# Mutations in a minibinder against the JetD C-terminal domain

A surface that mixes hydrophobic side chains, strand backbone and acidic groups poses a chemical problem: a binder must bury the nonpolar parts while compensating polar groups for the water they lose. Here a 75-residue minibinder faced such a site on the Wadjet protein JetD C-terminal domain-containing protein of Enterocloster clostridioformis. All structures and binding outcomes were computed, with no affinity measurements behind them.

Target sequence: MNAPLECIIRKCEIHLERVLSSIRTSCGTTYLHTGDLDYGGVKIFQYIKKRIFPNLQPYLMDTQTHEQYKAYSEPIETSKLEKLQRTTEPLLQPLIDKICAEKQVIEQESFLF

Starting binder: MSEEKLEKIEELMRVMREIRKAKSYKEIEEIIEKNGIKYAAIDKKSEEINIAEIDSKGGVVIMSYLAKFKKKLEN

Folding the sequences together gives this model.
């Protein structure tokens, strides 16, 4: 395939860091991440922020979104709750604390209907 | 937030809705290709799926999903 690196889409086991790091960035631009309001979404945010984009900011990963869509929430698995209780992430800490207190997670697709 | 960035978010969310209904990584790959997503990563070991778009000013929007096809052991 002679396509630019940005068009590599056919490999099933592409390392996330390698693909995203091929993206050009400019100073002062906003980097947004959104995902599930659960342990998985928090973990992925942390990975991308640590390894790829240190200035990453969360979007729709906050207590307001969690509260607004709580009707679509589901109980958190015990093993995931224990992992979240040990997780520290300053930009997501209010969300993490709310999930741990209420023991409810929300899949992202619930926000867009 | 700019109109362009919101448009990218809406596009990624529409694609992610399809991805979350998929029952296999093959279906996810097909959805990514069908929708013309240029920046995607599928990690079958961790089951992490990421799709992204870049706006005209170089800003990046990333949307992620943990598929859980293999049901991880509790620890």
């Amino acid at each position: 395939m002679n396509a630019p690196l940005e068009c590599i889409i056919r490999k099933c086991e592409i390392h996330l860091e390698r693909v995203l790091s091929s993206i050009r960035t400019s100073c002062g631009t906003t980097y947004l991440h959104t995902g599930d309001l659960d342990y998985g979404g928090v973990k992925i945010f942390q990975y991308i922020k640590k390894r790829i984009f240190p200035n990453l900011q969360p979007y729709l990963m906050d207590t307001q979104t969690h509260e607004q869509y709580k009707a679509y929430s589901e109980p958190i698995e015990t093993s995931k709750l224990e992992k979240l209780q040990r997780t520290t992430e300053p930009l997501l800490q209010p969300l993490i604390d709310k999930i741990c207190a209420e023991k409810q997670v929300i899949e992202q697709e619930s926000f867009l209907f | 937030m700019s109109e362009e960035k919101l448009e990218k978010i809406e596009e990624l969310m529409r694609v992610m809705r399809e991805i979350r209904k998929a029952k296999s990584y093959k279906e996810i790959e097909e959805i990514i290709e069908k929708n013309g997503i240029k920046y995607a990563a599928i990690d079958k070991k961790s089951e992490e799926i990421n799709i992204a778009e870049i706006d005209s000013k170089g800003g990046v929007v990333i949307m992620s999903y943990l598929a859980k096809f293999k049901k991880k052991l509790e620890n």

Each step was built on and compared with the reference, the best design up to that point. Residues belong to the binder unless labelled as the target's.

## Step 1: G59->N

G59 lay in strand 3 of the starting binder, which had no reliable pose. Asparagine was predicted to strengthen binding and was kept. It packed against target T30 and hydrogen-bonded to that residue, including its backbone, probably helping to align the strand.

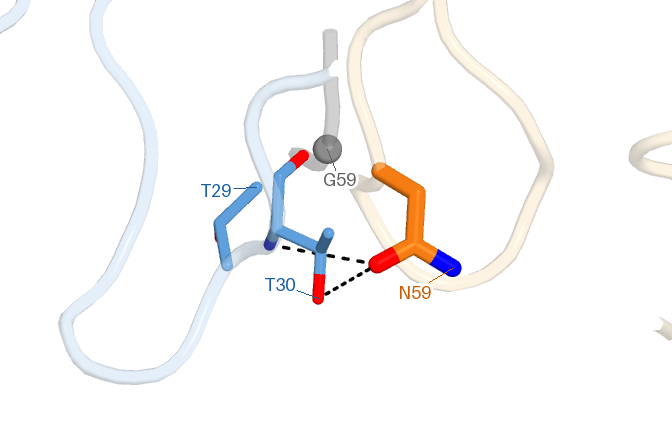
G59->N beside target T29 and T30, with the old residue gray, the new orange and the target's blue. In every panel, a dashed line is a polar contact in that particular model; some don't hold up in repeat predictions, and the text doesn't count them.

## Step 2: V60->I

V60 in strand 3 contacted target I23 and Y31 and paired its backbone with target T30 and L32. Predicted binding weakened with isoleucine, so valine stayed. The variant could not be placed reliably, suggesting little room for another carbon.

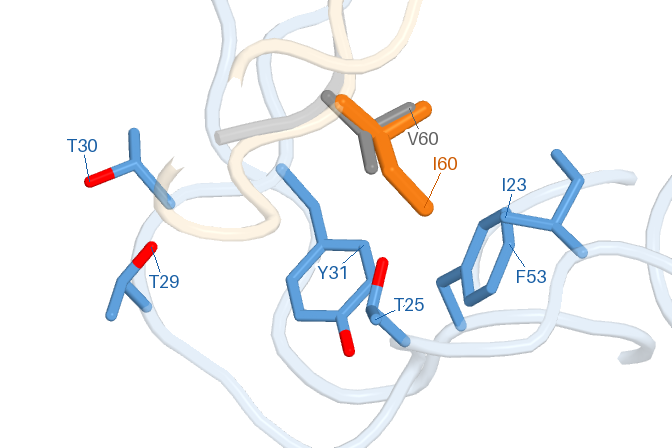
V60->I among target I23, T30 and Y31.

## Step 3: I54->Q

I54 in strand 2 rested on target I23. The mutation strengthened predicted binding and entered the reference. Glutamine preserved that contact and added a hydrogen bond to the backbone of target R24, the likely benefit. Y39 also reached target V19.

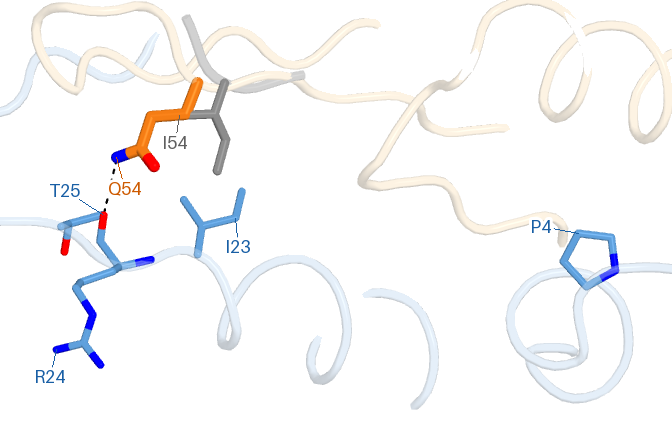
I54->Q near target I23, R24 and T25.

## Step 4: D43->F

D43 in strand 1 lay against target C12. Phenylalanine was predicted to weaken binding greatly and was rejected. No dependable pose remained, perhaps because the ring was too bulky for the site.

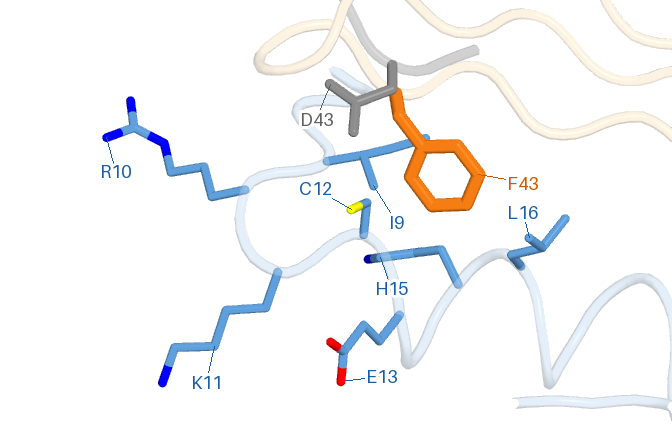
D43->F near target C12, E13 and L16.

## Step 5: E48->W

E48 in strand 2 touched target I44. Modelled binding strengthened with tryptophan, which was carried forward. Its indole spread across target K43, I44 and Y47, plausibly suiting this largely nonpolar patch better than a carboxylate.

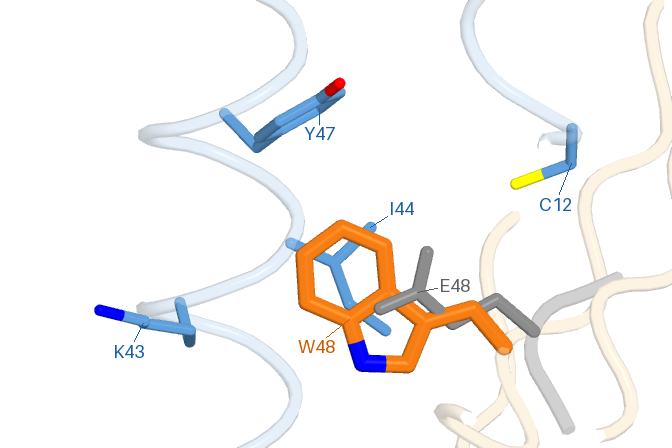
E48->W beside target K43, I44 and Y47.

## Step 6: I42->D + Q54->M

I42 in strand 1 grazed target I9 and C12, while Q54 contacted target I23. Together the mutations sharply weakened predicted binding and were discarded. D42 brushed target I9 and R10, M54 moved to target T25, and W48 lost target K43. Either the new charge or the missing amide could have been responsible.

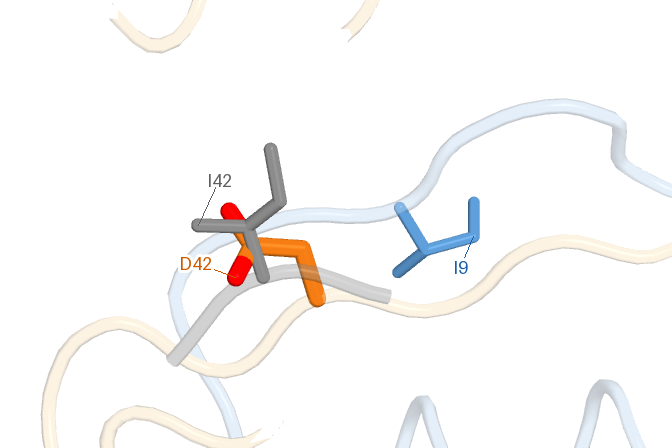
I42->D near target I9.

## Step 7: N59->L

N59 packed against target T30 and hydrogen-bonded to its backbone. Leucine was predicted to weaken binding and was dropped. It touched target T30 and L32, while G58 paired with target T30 and Y39 reached target S22. These gains apparently did not replace the amide's hydrogen bond.

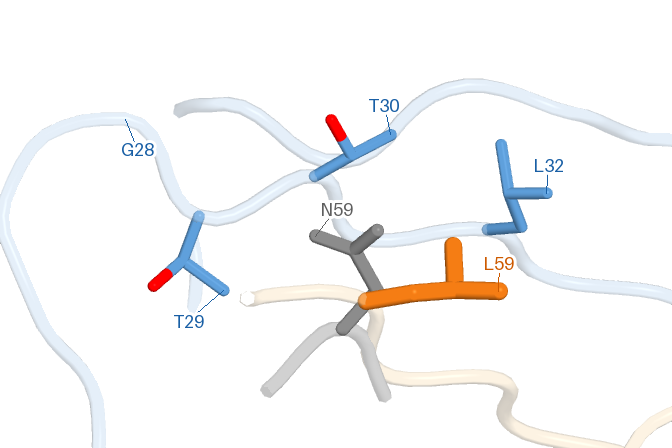
N59->L beside target T30 and L32.

## Step 8: K5->M

K5 in helix 1 leaned on target L32. Methionine strengthened computed binding and was retained. It met the same leucine, probably a better partner for an uncharged chain. M1 also reached target L32, and R17 hydrogen-bonded to the backbone of target F113.

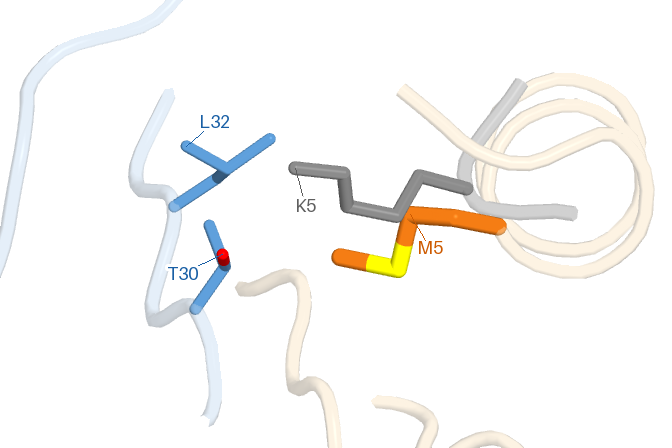
K5->M near target T30 and L32.

## Step 9: R20->K

R20 in helix 1 formed salt bridges with target D36 and E109 and a hydrogen bond with target Q108. Predicted binding hardly changed, and arginine stayed. Lysine kept both bridges, suggesting that positive charge was the important feature.

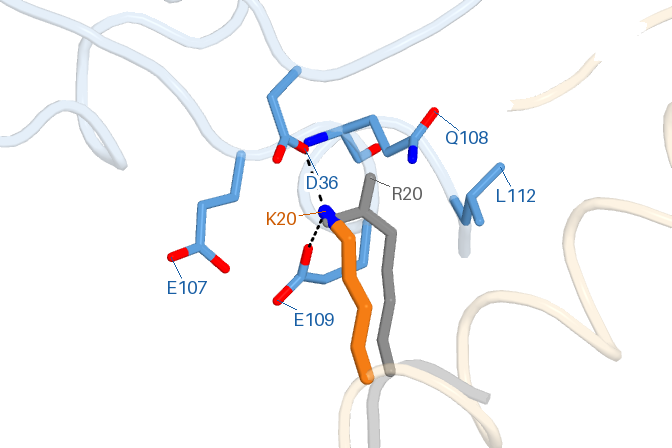
R20->K among target D36, Q108 and E109.

## Step 10: K44->G

K44, in a loop, had no persistent target contact. Glycine left predicted binding about level and was not adopted. It also found no partner, consistent with a peripheral position.

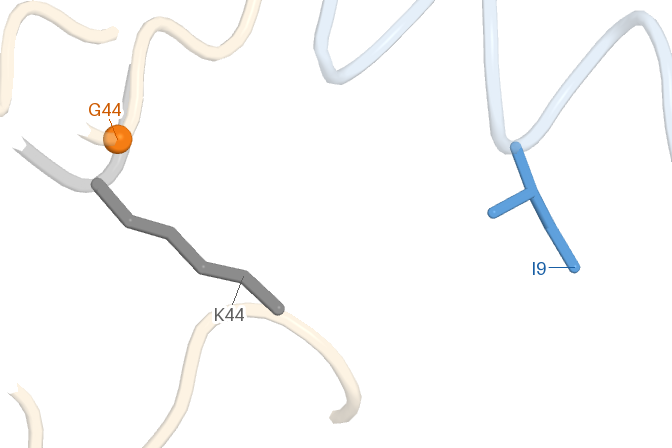
K44->G with target I9.

## Step 11: R17->L + I62->F

R17 in helix 1 touched target F113 and hydrogen-bonded to its backbone; I62 in strand 3 sat among target L20, H33, I48 and F53. The pair was predicted to weaken binding severely and was rejected.

L17 contacted target E109 and L112 without that bond. F62 kept its backbone pairing but exchanged target I48 for target I23 and L56, and M5, R20 and W48 lost contacts. Crowding by the ring was plausible, but neither mutation was tested alone.

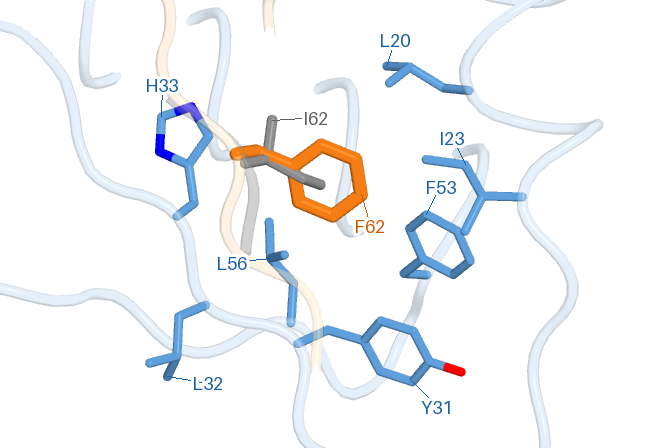
I62->F among target L20, I23, H33, F53 and L56.

## Step 12: W48->Y

W48 covered target L16, K43, I44 and Y47. With tyrosine, modelled binding weakened, so tryptophan remained. Y48 touched only target G40 and I44, hydrogen-bonding to the glycine's backbone, and R17 and R20 lost polar contacts. The indole's broader coverage probably mattered more than the new bond.

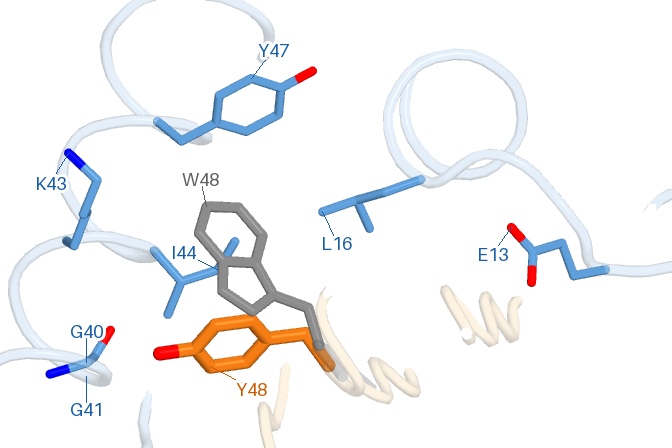
W48->Y near target L16, G40, I44 and Y47.

## Step 13: S46->K + F69->G

Neither loop residue, S46 or F69, contacted the target steadily. The combination was predicted to strengthen binding and became the reference. K46 merely grazed target Y47, as G69 did target E77, but the pose shifted. M13 reached target Q108, L66 met target G40 and K70 formed a salt bridge with target D36, while R17 lost target F113 and R20 its bond to target Q108. This rearrangement may explain the gain, which could not be assigned to either mutation.

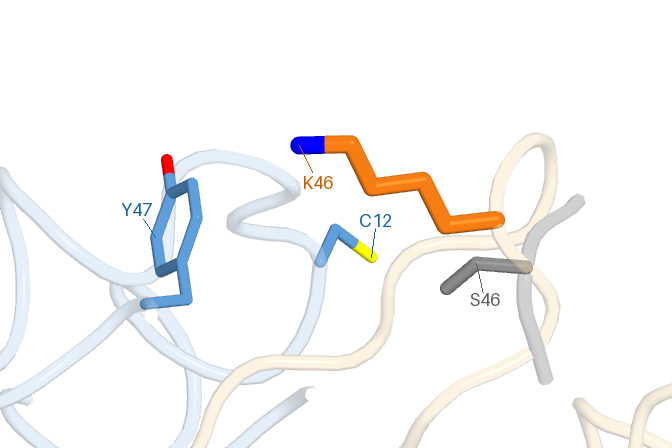
S46->K near target C12 and Y47.

## Step 14: E74->K

E74, in the C-terminal loop, lacked a stable target partner. Reversing its charge made little difference to predicted binding, and the reference stood. M13 gained target F113, but the lysine remained unengaged, which probably explains the tolerance.

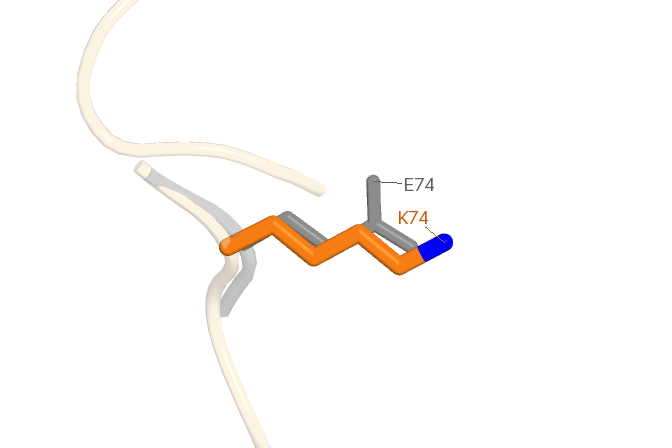
E74->K, with no target residue close enough to draw.

## Step 15: V61->Y

V61 in strand 3 only skimmed target L32. Computed binding was essentially unchanged, so valine was kept. Tyrosine contacted target L32, T34 and Y59 and hydrogen-bonded to the threonine. M5 and M13 lost contacts, however, possibly cancelling the benefit.

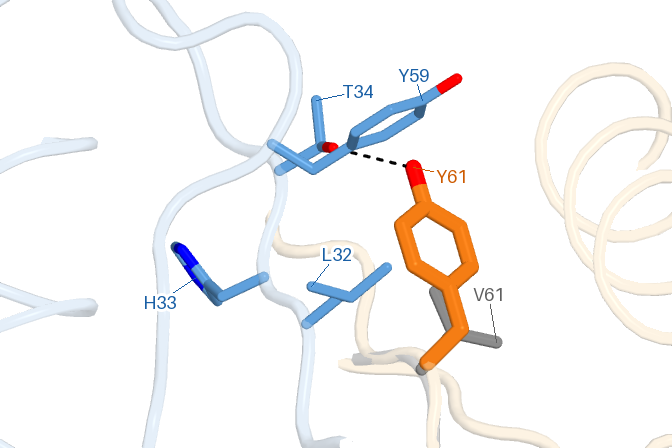
V61->Y beside target L32, T34 and Y59.

## Step 16: Q54->Y

Q54 touched target I23 and bonded to the backbone of target R24. Tyrosine weakened predicted binding and was set aside. It retained the packing but not the hydrogen bond, a likely cost, and M5 lost target L32.

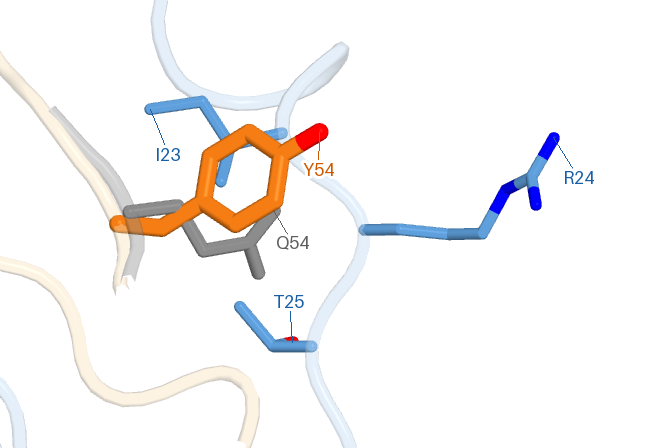
Q54->Y near target I23, R24 and T25.

## Step 17: R14->M

R14 in helix 1 made marginal contact with target L112. Predicted binding held steady, and the reference was unchanged. Methionine touched the same residue just as lightly, suggesting that neither side chain contributed much.

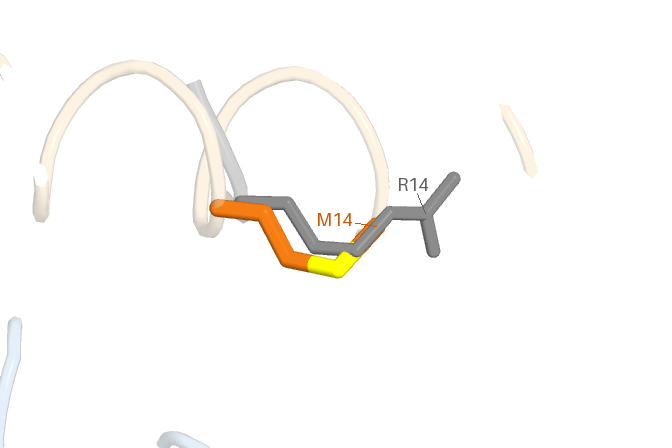
R14->M, with no target residue near enough to show.

## Step 18: Q54->R

The reference Q54 still engaged target I23 and the backbone of target R24. Arginine was predicted to weaken binding and was not kept. It packed against target I23 and bonded to that residue's backbone instead, while M1, M5 and Y39 lost contacts. Glutamine's reach and geometry seemed to fit better.

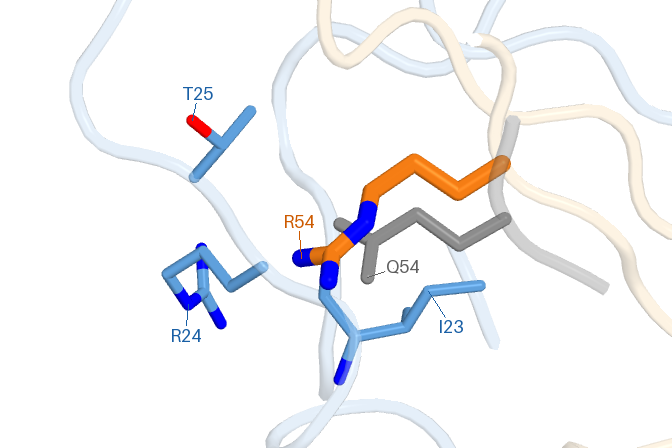
Q54->R near target I23, R24 and T25.

## The resulting design

The best design combined G59->N + I54->Q + E48->W + K5->M + S46->K + F69->G. Its interface was modelled with confidence, and its predicted binding was far stronger than the starting binder's.

Final binder: MSEEMLEKIEELMRVMREIRKAKSYKEIEEIIEKNGIKYAAIDKKKEWINIAEQDSKGNVVIMSYLAKGKKKLEN

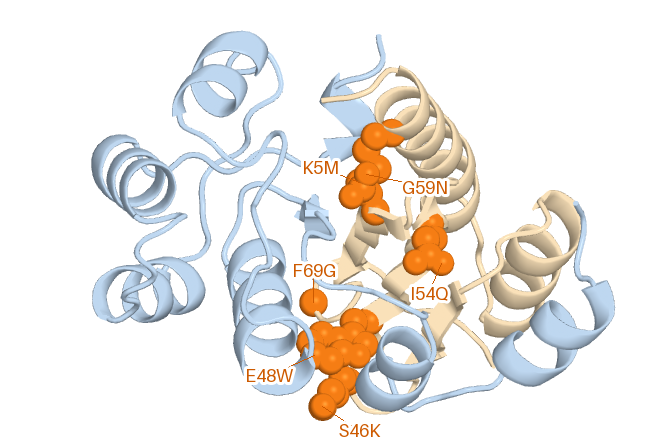
The final complex, with the target pale blue, the binder pale orange and side chains that differ from the start as orange spheres.

## What this target wants from a binder

The predictions favored a strand paired with target T30, L32 and T34 through the backbones of V60, I62 and S64, with compact branched side chains at 60 and 62. Nearby, they preferred neutral amides at 59 and 54, bonded to the backbones of target T30 and R24. They also favored a broad aromatic at 48 over target L16, I44 and Y47, and methionine over lysine at 5 against target L32. Positive charges at 20 and 70 complemented the acidic patch around target D36.

The mutations tried at 14, 44, 61 and 74 made little predicted difference. The predictions argued against enlarging V60, shrinking W48, replacing either amide or putting phenylalanine at 43. I42->D, R17->L and I62->F also warranted caution, although each was tested only in a pair.